# Fitting an antibody to the aromatic loop and charged helices of a DUF2442 protein

How can one antibody surface satisfy both oily rings and charged side chains? This site on a DUF2442 domain-containing protein from a Gammaproteobacteria bacterium has a loop with two adjacent phenylalanines, flanked by helices bearing acidic residues. The rings favor burial, while polar groups pay for leaving water unless they find new partners.

Target sequence: MDETLIWRQCTDASERPMWCLLERIETSSITCTQGVYVIWHGGDEPETVRVGQAFFQPLAETLEALRGDEEVLAFRANGLFVTWAEVADAHKLDGVERYLGDRLEPLLGRRLAADPIEVNLPWGDE

Starting antibody Fv: VH: QVQLVQSGAEVKKPGASVKVSCKASGYNFTSFSMHWVRQAPGQGLEWMGWISPLLGEANYTQMFQGRVTMTRDTSISTAYMEVSRLRSDDTAVYYCARTGSFLINDPAMGVWGKGTTVTVSS VL: QSALTQPPSASGSPGQSVTISCTGTSSDVGYLFRVSWYQQHPGKAPKLMIYEDSERASGVPDRFSGSKSGNTASLTVSGLQAEDEADYYCSSVTSDGKLVFGGGTKLTVL

All structures and binding outcomes here come from a predictive model, and none is measured. Numbering runs sequentially along each chain, without an antibody numbering scheme. Binder residues are labelled heavy or light, and all others belong to the target. Each candidate is built on the current lead, the best design so far, and compared with it.

## The central loop and its edges

Heavy Ser52, in CDR-H2, rests against target Pro58 and hydrogen-bonds to Glu61. What does heavy Ser52→Gly do? Predicted affinity is about the same, and the starting design remains the lead. Glycine only grazes Glu61, but the backbone of heavy Leu55 now bonds to it, which may compensate.

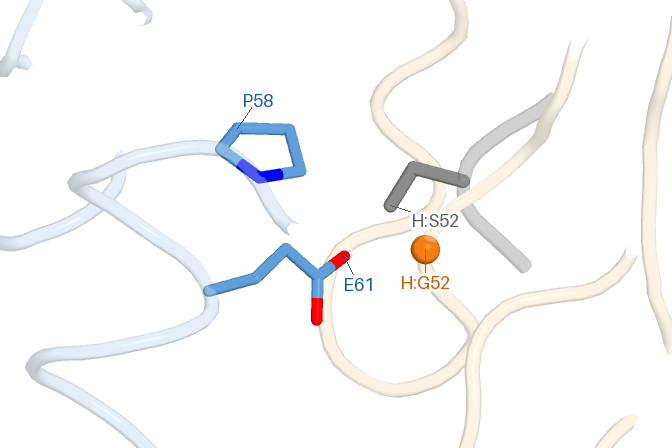
Heavy Ser52→Gly beside target Pro58 and Glu61, with the old side chain gray, the new one orange and target residues blue. Here and below, any dashes link polar atoms that lie close in one sampled model; only those that persist from model to model count as bonds in the text.

Light Gly97, in CDR-L3, only brushes target Gln34, Phe55, Phe56 and Ala90. Is there room for light Gly97→Lys? The modelled interface improves, making this the current lead. Lysine hydrogen-bonds to Gln34 and lies against Phe55, so it probably fills space that glycine leaves empty.

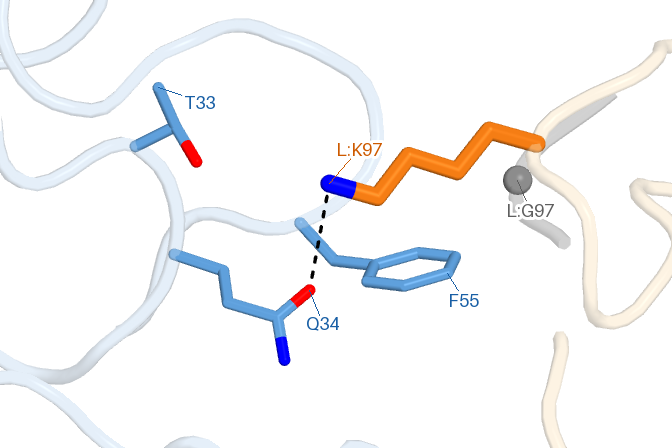
Light Gly97→Lys near target Thr33, Gln34 and Phe55, with the old binder overlaid on the new pose.

Heavy Asn105, in CDR-H3, hydrogen-bonds to target Gln53 and the Phe55 backbone, while light Leu32 touches His91. How does heavy Asn105→Phe + light Leu32→Ile fare? It is strongly disfavored by the calculation, which finds no reliable binding arrangement. Phenylalanine cannot make asparagine's side-chain hydrogen bonds, a plausible cause, though the isoleucine may share the blame.

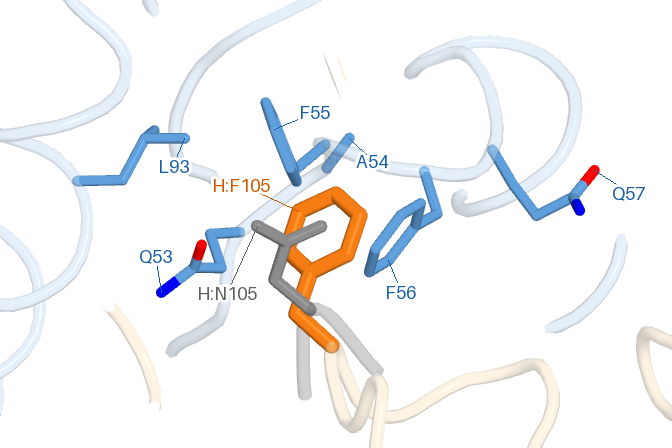
Heavy Asn105→Phe with target Gln53, Phe55, Phe56 and Gln57.

## Along the helix beside the heavy chain

Heavy Ser31 sits against target Ala65, heavy Ile104 skims Arg50 and Arg110, and light Glu52 forms a salt bridge with Arg110. What follows from heavy Ser31→Arg + heavy Ile104→Phe + light Glu52→Thr? The prediction hardly moves, and the lead stands. The arginine pairs with Asp69, but the Arg110 bridge and several hydrogen bonds to Glu61 disappear, so gains and losses may cancel.

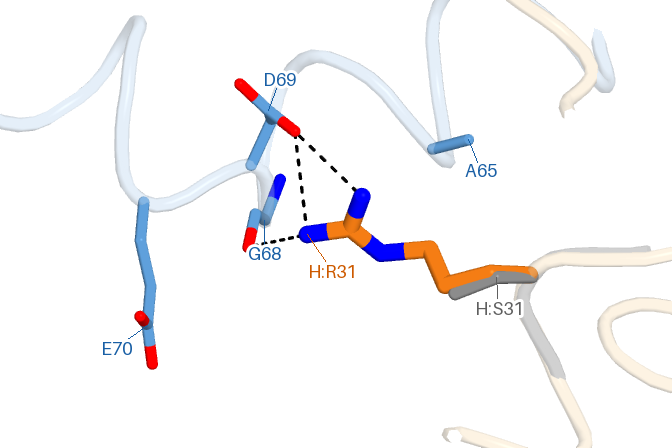
Heavy Ser31→Arg near target Ala65, Gly68 and Asp69, with the old binder overlaid on the new pose.

Heavy Phe32 bonds to target Glu61 through its backbone, and heavy Phe102 has no consistent contact in the current lead. Do the hydroxyls added by heavy Phe32→Tyr + heavy Phe102→Tyr matter? Predicted affinity rises, and both substitutions are carried forward. Heavy Tyr102 settles on Ala65 and hydrogen-bonds to Asp69, while heavy Tyr32 makes only glancing contact. A ring tipped with a donor suits this partly oily, partly acidic surface, but neither substitution is tested alone.

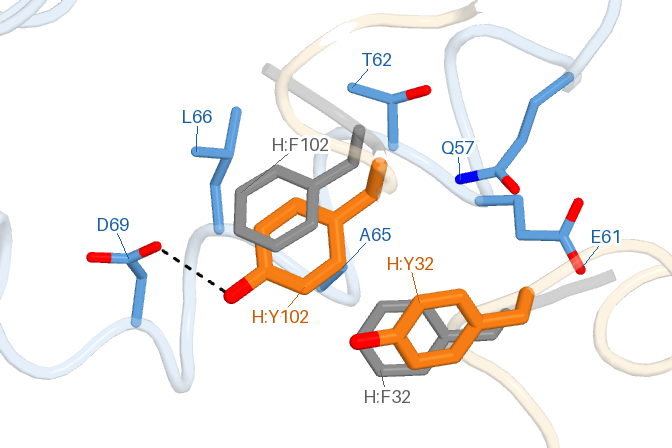
Heavy Phe102→Tyr and heavy Phe32→Tyr with target Gln57, Glu61, Ala65 and Asp69.

Heavy Thr30 grazes target Glu61 and Glu64, and heavy Leu103 leans on Arg50. Can both shrink, as heavy Thr30→Ala + heavy Leu103→Val? The modelled interface deteriorates. Valine keeps the Arg50 contact and adds a backbone bond to Tyr37, but heavy Ser33 loses its backbone bond to Gln57, and light Lys97 loses packing on Gln34 and Phe56. These distant losses may reflect a subtle change in seating.

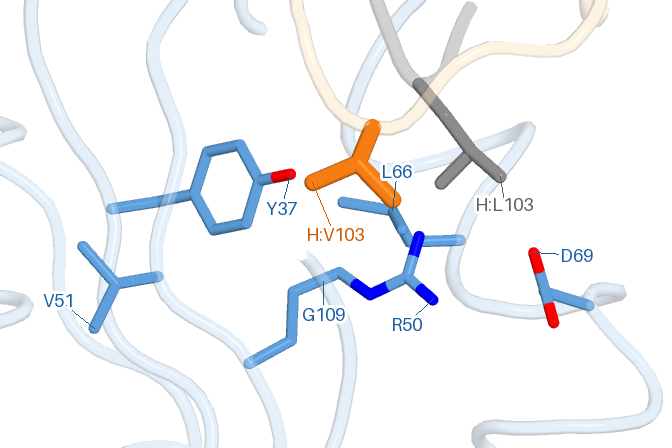
Heavy Leu103→Val near target Tyr37, Arg50 and Leu66.

In the current lead, heavy Ser52 only skims target Pro58 and Glu61, as light Thr94 does Phe55. What about heavy Ser52→Gly + light Thr94→Ile? The pair is predicted to destabilize the complex. Isoleucine finds no lasting contact, and Glu61 trades its bonds with heavy Ser33 for the CDR-H2 backbone. Since this glycine is neutral in the starting design, the isoleucine or the changed background may be responsible.

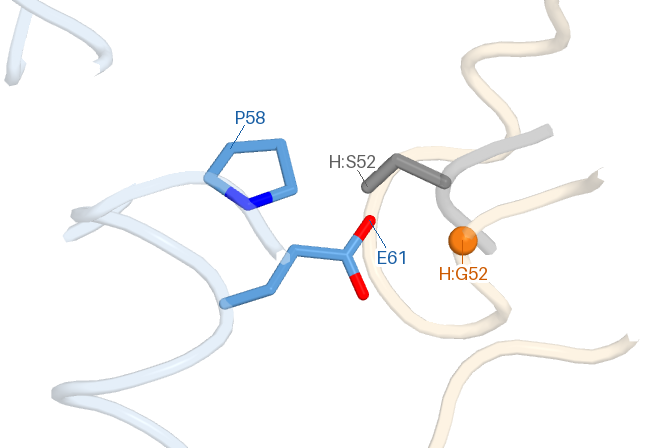
Heavy Ser52→Gly beside target Pro58 and Glu61.

## Polar partners and the CDR-H2 leucines

Light Arg34, in CDR-L1, hydrogen-bonds to target Gln53 and forms a salt bridge with Asp94. Can light Arg34→Lys do the same job? Predicted affinity falls. The bridge survives, but the Gln53 bond goes, as do heavy Ser33's bonds to Gln57 and Glu61. In this background, arginine's broader head seems useful for reaching two partners.

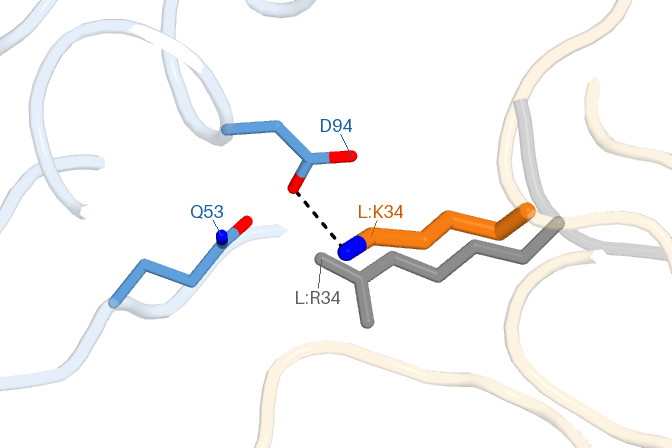
Light Arg34→Lys with target Gln53 and Asp94.

Heavy Leu55 nestles against target Ser28, Pro58 and Ala60. What if it turns small and polar, as heavy Leu55→Ser? The change is expected to reduce affinity. Serine hydrogen-bonds to Glu61 but gives up the packing, and an exposed hydrogen bond probably cannot repay that loss.

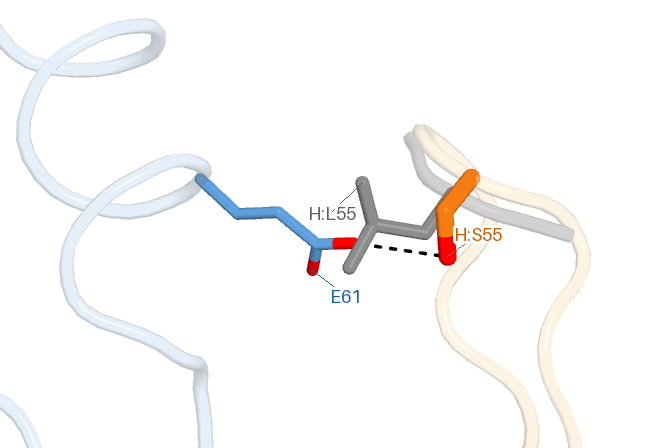
Heavy Leu55→Ser near target Glu61, with the old binder overlaid on the new pose.

Next door, heavy Leu54 spans target Ala60, Glu61 and Glu64, while light Glu55 is just within reach of Arg110. How does heavy Leu54→Val + light Glu55→Asp compare? The calculation disfavors it. Aspartate gains a salt bridge with Arg110, but valine retains only Glu64, and heavy Ser31 and heavy Ser33 lose backbone bonds to Gln57. Leucine's extra reach may matter more than the peripheral bridge.

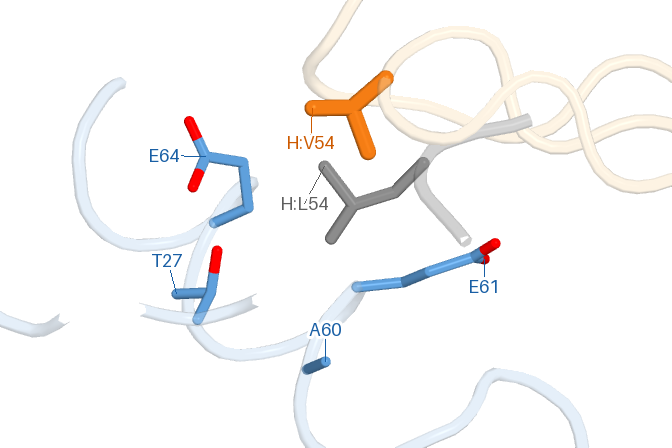
Heavy Leu54→Val with target Ala60, Glu61 and Glu64.

Heavy Ser33, in CDR-H1, bonds to target Gln57 through its backbone and to Glu61 through both backbone and side chain. Does heavy Ser33→His fit? The modelled interface worsens. Histidine still bonds to Glu61 and touches Gln57, but the backbone bonds vanish, and heavy Trp50 and heavy Leu55 lift off Pro58. The ring is probably too bulky for so close an approach.

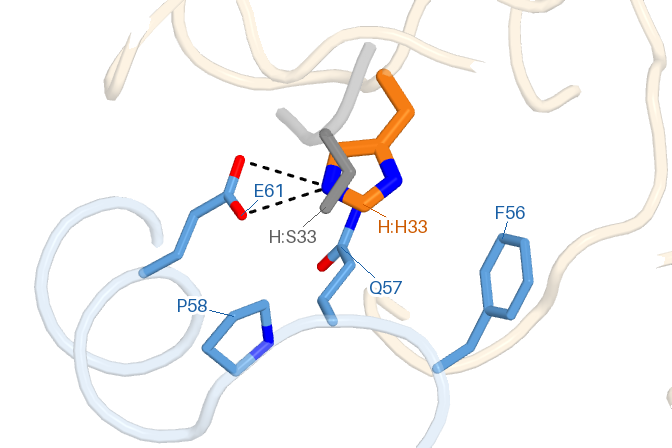
Heavy Ser33→His among target Phe56, Gln57, Pro58 and Glu61.

Heavy Tyr102 covers target Ala65 and bonds to Asp69. Given that acidic neighbor, what does heavy Tyr102→Lys bring? Predicted affinity drops. The binder shifts, and lysine only brushes Asp69 and Glu70. Opposite charge alone apparently cannot replace a ring that holds its donor in place.

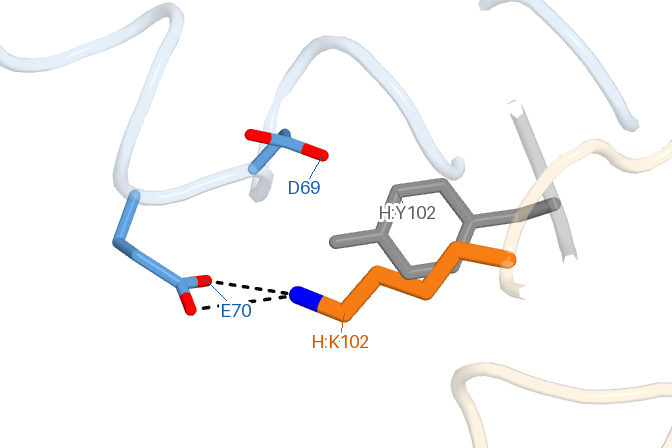
Heavy Tyr102→Lys near target Asp69 and Glu70, with the old binder overlaid on the new pose.

## Around the phenylalanines and their neighbors

Light Lys97 now hydrogen-bonds to target Thr33, Gln34 and the Phe55 backbone, and lies across Phe55 and Phe56. What happens with light Lys97→Val? Predicted affinity is essentially unchanged, so lysine stays. Valine forfeits the hydrogen bonds but touches both rings, suggesting that lysine's advantage over glycine comes mostly from packing.

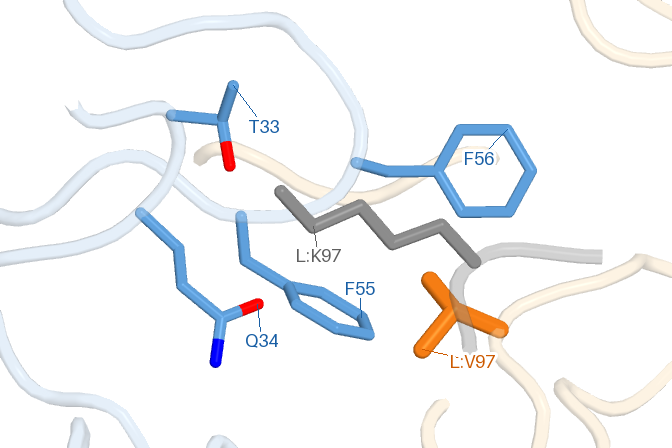
Light Lys97→Val with target Thr33, Gln34, Phe55 and Phe56.

Heavy Ser52 lies near target Glu61, heavy Leu55 covers the Pro58 patch, and light Phe33 rests on Phe55. How does heavy Ser52→Asp + heavy Leu55→Thr + light Phe33→Tyr turn out? It is predicted to weaken binding, and the binder shifts. Tyrosine adds a bond to Gln53 and contact with Leu93, but threonine loses hold and aspartate sits close to the like-charged Glu61. Repulsion and lost packing are both plausible causes.

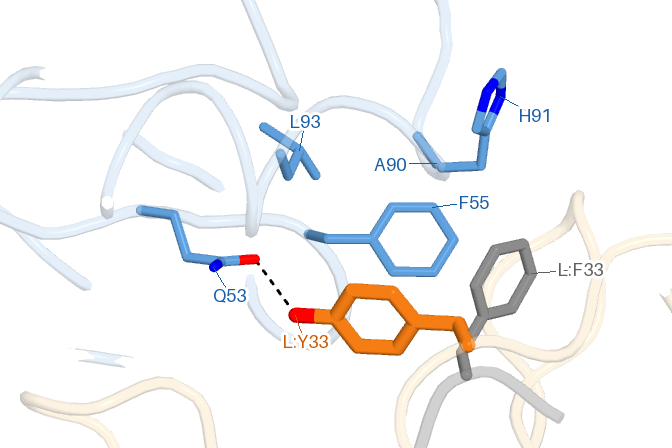
Light Phe33→Tyr with target Gln53, Phe55 and Leu93.

Heavy Thr99 grazes target Gln57, heavy Ile104 has no regular partner, and light Arg34 links Gln53 and Asp94. What comes of heavy Thr99→Asn + heavy Ile104→Thr + light Arg34→Lys? The combination is expected to enhance affinity, and all three enter the current lead. Asparagine hydrogen-bonds to Gln57, threonine makes no steady contact, and lysine keeps only the Asp94 bridge. Because that lysine is disfavored alone, the heavy substitutions probably supply the gain, perhaps through the new bond.

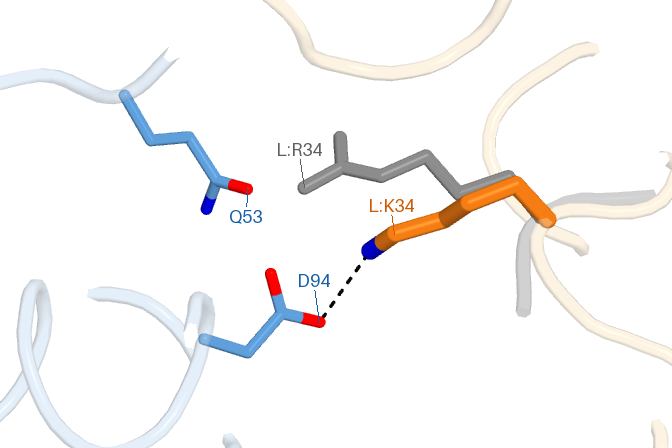
Light Arg34→Lys with target Gln53 and Asp94.

Heavy Leu55 touches target Ser28 and Pro58, and heavy Leu103 meets Arg50. How are other hydrophobic shapes received, in heavy Leu55→Met + heavy Leu103→Phe? Predicted affinity falls sharply. Phenylalanine adds contacts with Leu66 and Asp69 and methionine moves onto Glu61, while CDR-H1 loses bonds to Gln57 and Glu61. The new shapes may pry the center apart, though their effects cannot be separated.

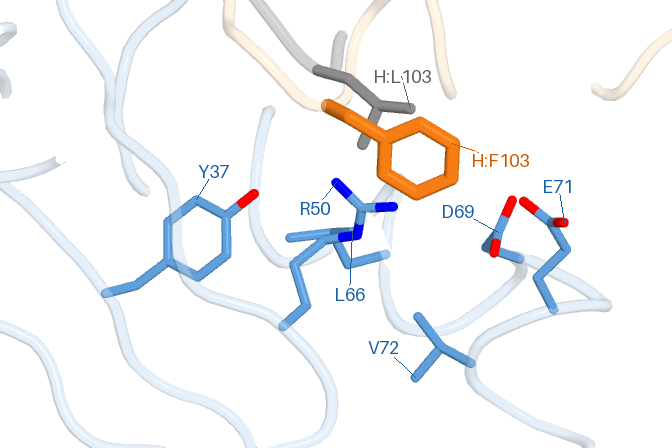
Heavy Leu103→Phe near target Tyr37, Arg50, Leu66 and Asp69.

Heavy Ser31 contacts target Ala65 and bonds to Gln57 through its backbone, while heavy Trp50 covers Phe56 and Pro58. What is the effect of heavy Ser31→Asn + heavy Trp50→Tyr? The modelled interface deteriorates. Asparagine preserves serine's contacts, and tyrosine stays on Phe56 and bonds to its backbone, but misses Pro58. The smaller ring is the likelier cause.

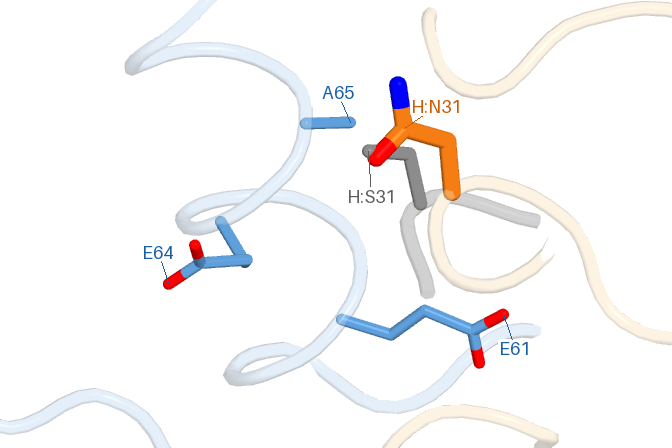
Heavy Ser31→Asn near target Glu61, Glu64 and Ala65.

## What this target wants

The best design overall carries heavy Phe32→Tyr + heavy Thr99→Asn + heavy Phe102→Tyr + heavy Ile104→Thr + light Arg34→Lys + light Gly97→Lys. The calculation favors it greatly over the start, with moderate confidence in its interface.

Final antibody Fv: VH: QVQLVQSGAEVKKPGASVKVSCKASGYNFTSYSMHWVRQAPGQGLEWMGWISPLLGEANYTQMFQGRVTMTRDTSISTAYMEVSRLRSDDTAVYYCARNGSYLTNDPAMGVWGKGTTVTVSS VL: QSALTQPPSASGSPGQSVTISCTGTSSDVGYLFKVSWYQQHPGKAPKLMIYEDSERASGVPDRFSGSKSGNTASLTVSGLQAEDEADYYCSSVTSDKKLVFGGGTKLTVL

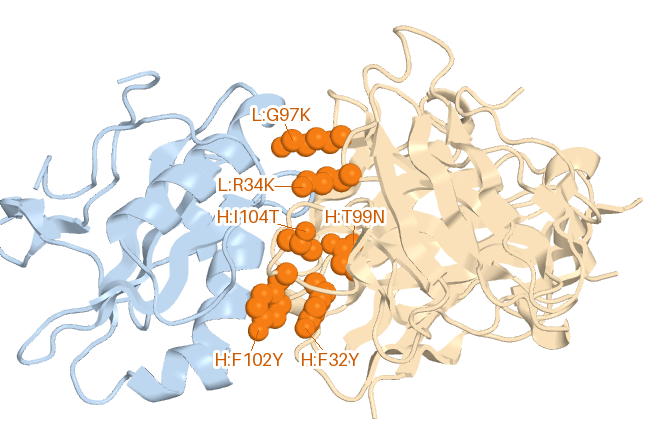
The whole final complex, with the target pale blue, the binder pale orange and side chains that differ from the start as orange spheres.

The predictions favor enclosing target Phe55 and Phe56 with rings and aliphatic surface: heavy His35, Trp47, Trp50 and Pro107, light Phe33 and Val93, and lysine or valine at light 97. Leucines at heavy 54 and 55 appear to suit the helix edge and Pro58.

Around that core, they favor compact polar groups: serine at heavy 33 for target Gln57 and Glu61, and probably asparagines at heavy 99 and 105 for Gln57 and Gln53. Tyrosine at heavy 102 serves both Ala65 and Asp69. A positive charge at light 34 meets Asp94, with the choice of arginine or lysine depending on the other substitutions.

The predictions argue against bulk at heavy 33, a small polar residue at heavy 55 and lysine at heavy 102. Less certainly, since these come in combinations, they discourage phenylalanine at heavy 103 or 105 and an acid beside target Glu61. Above all, they seldom reward a new contact at the rim when it costs the central hydrogen bonds to Gln57 and Glu61.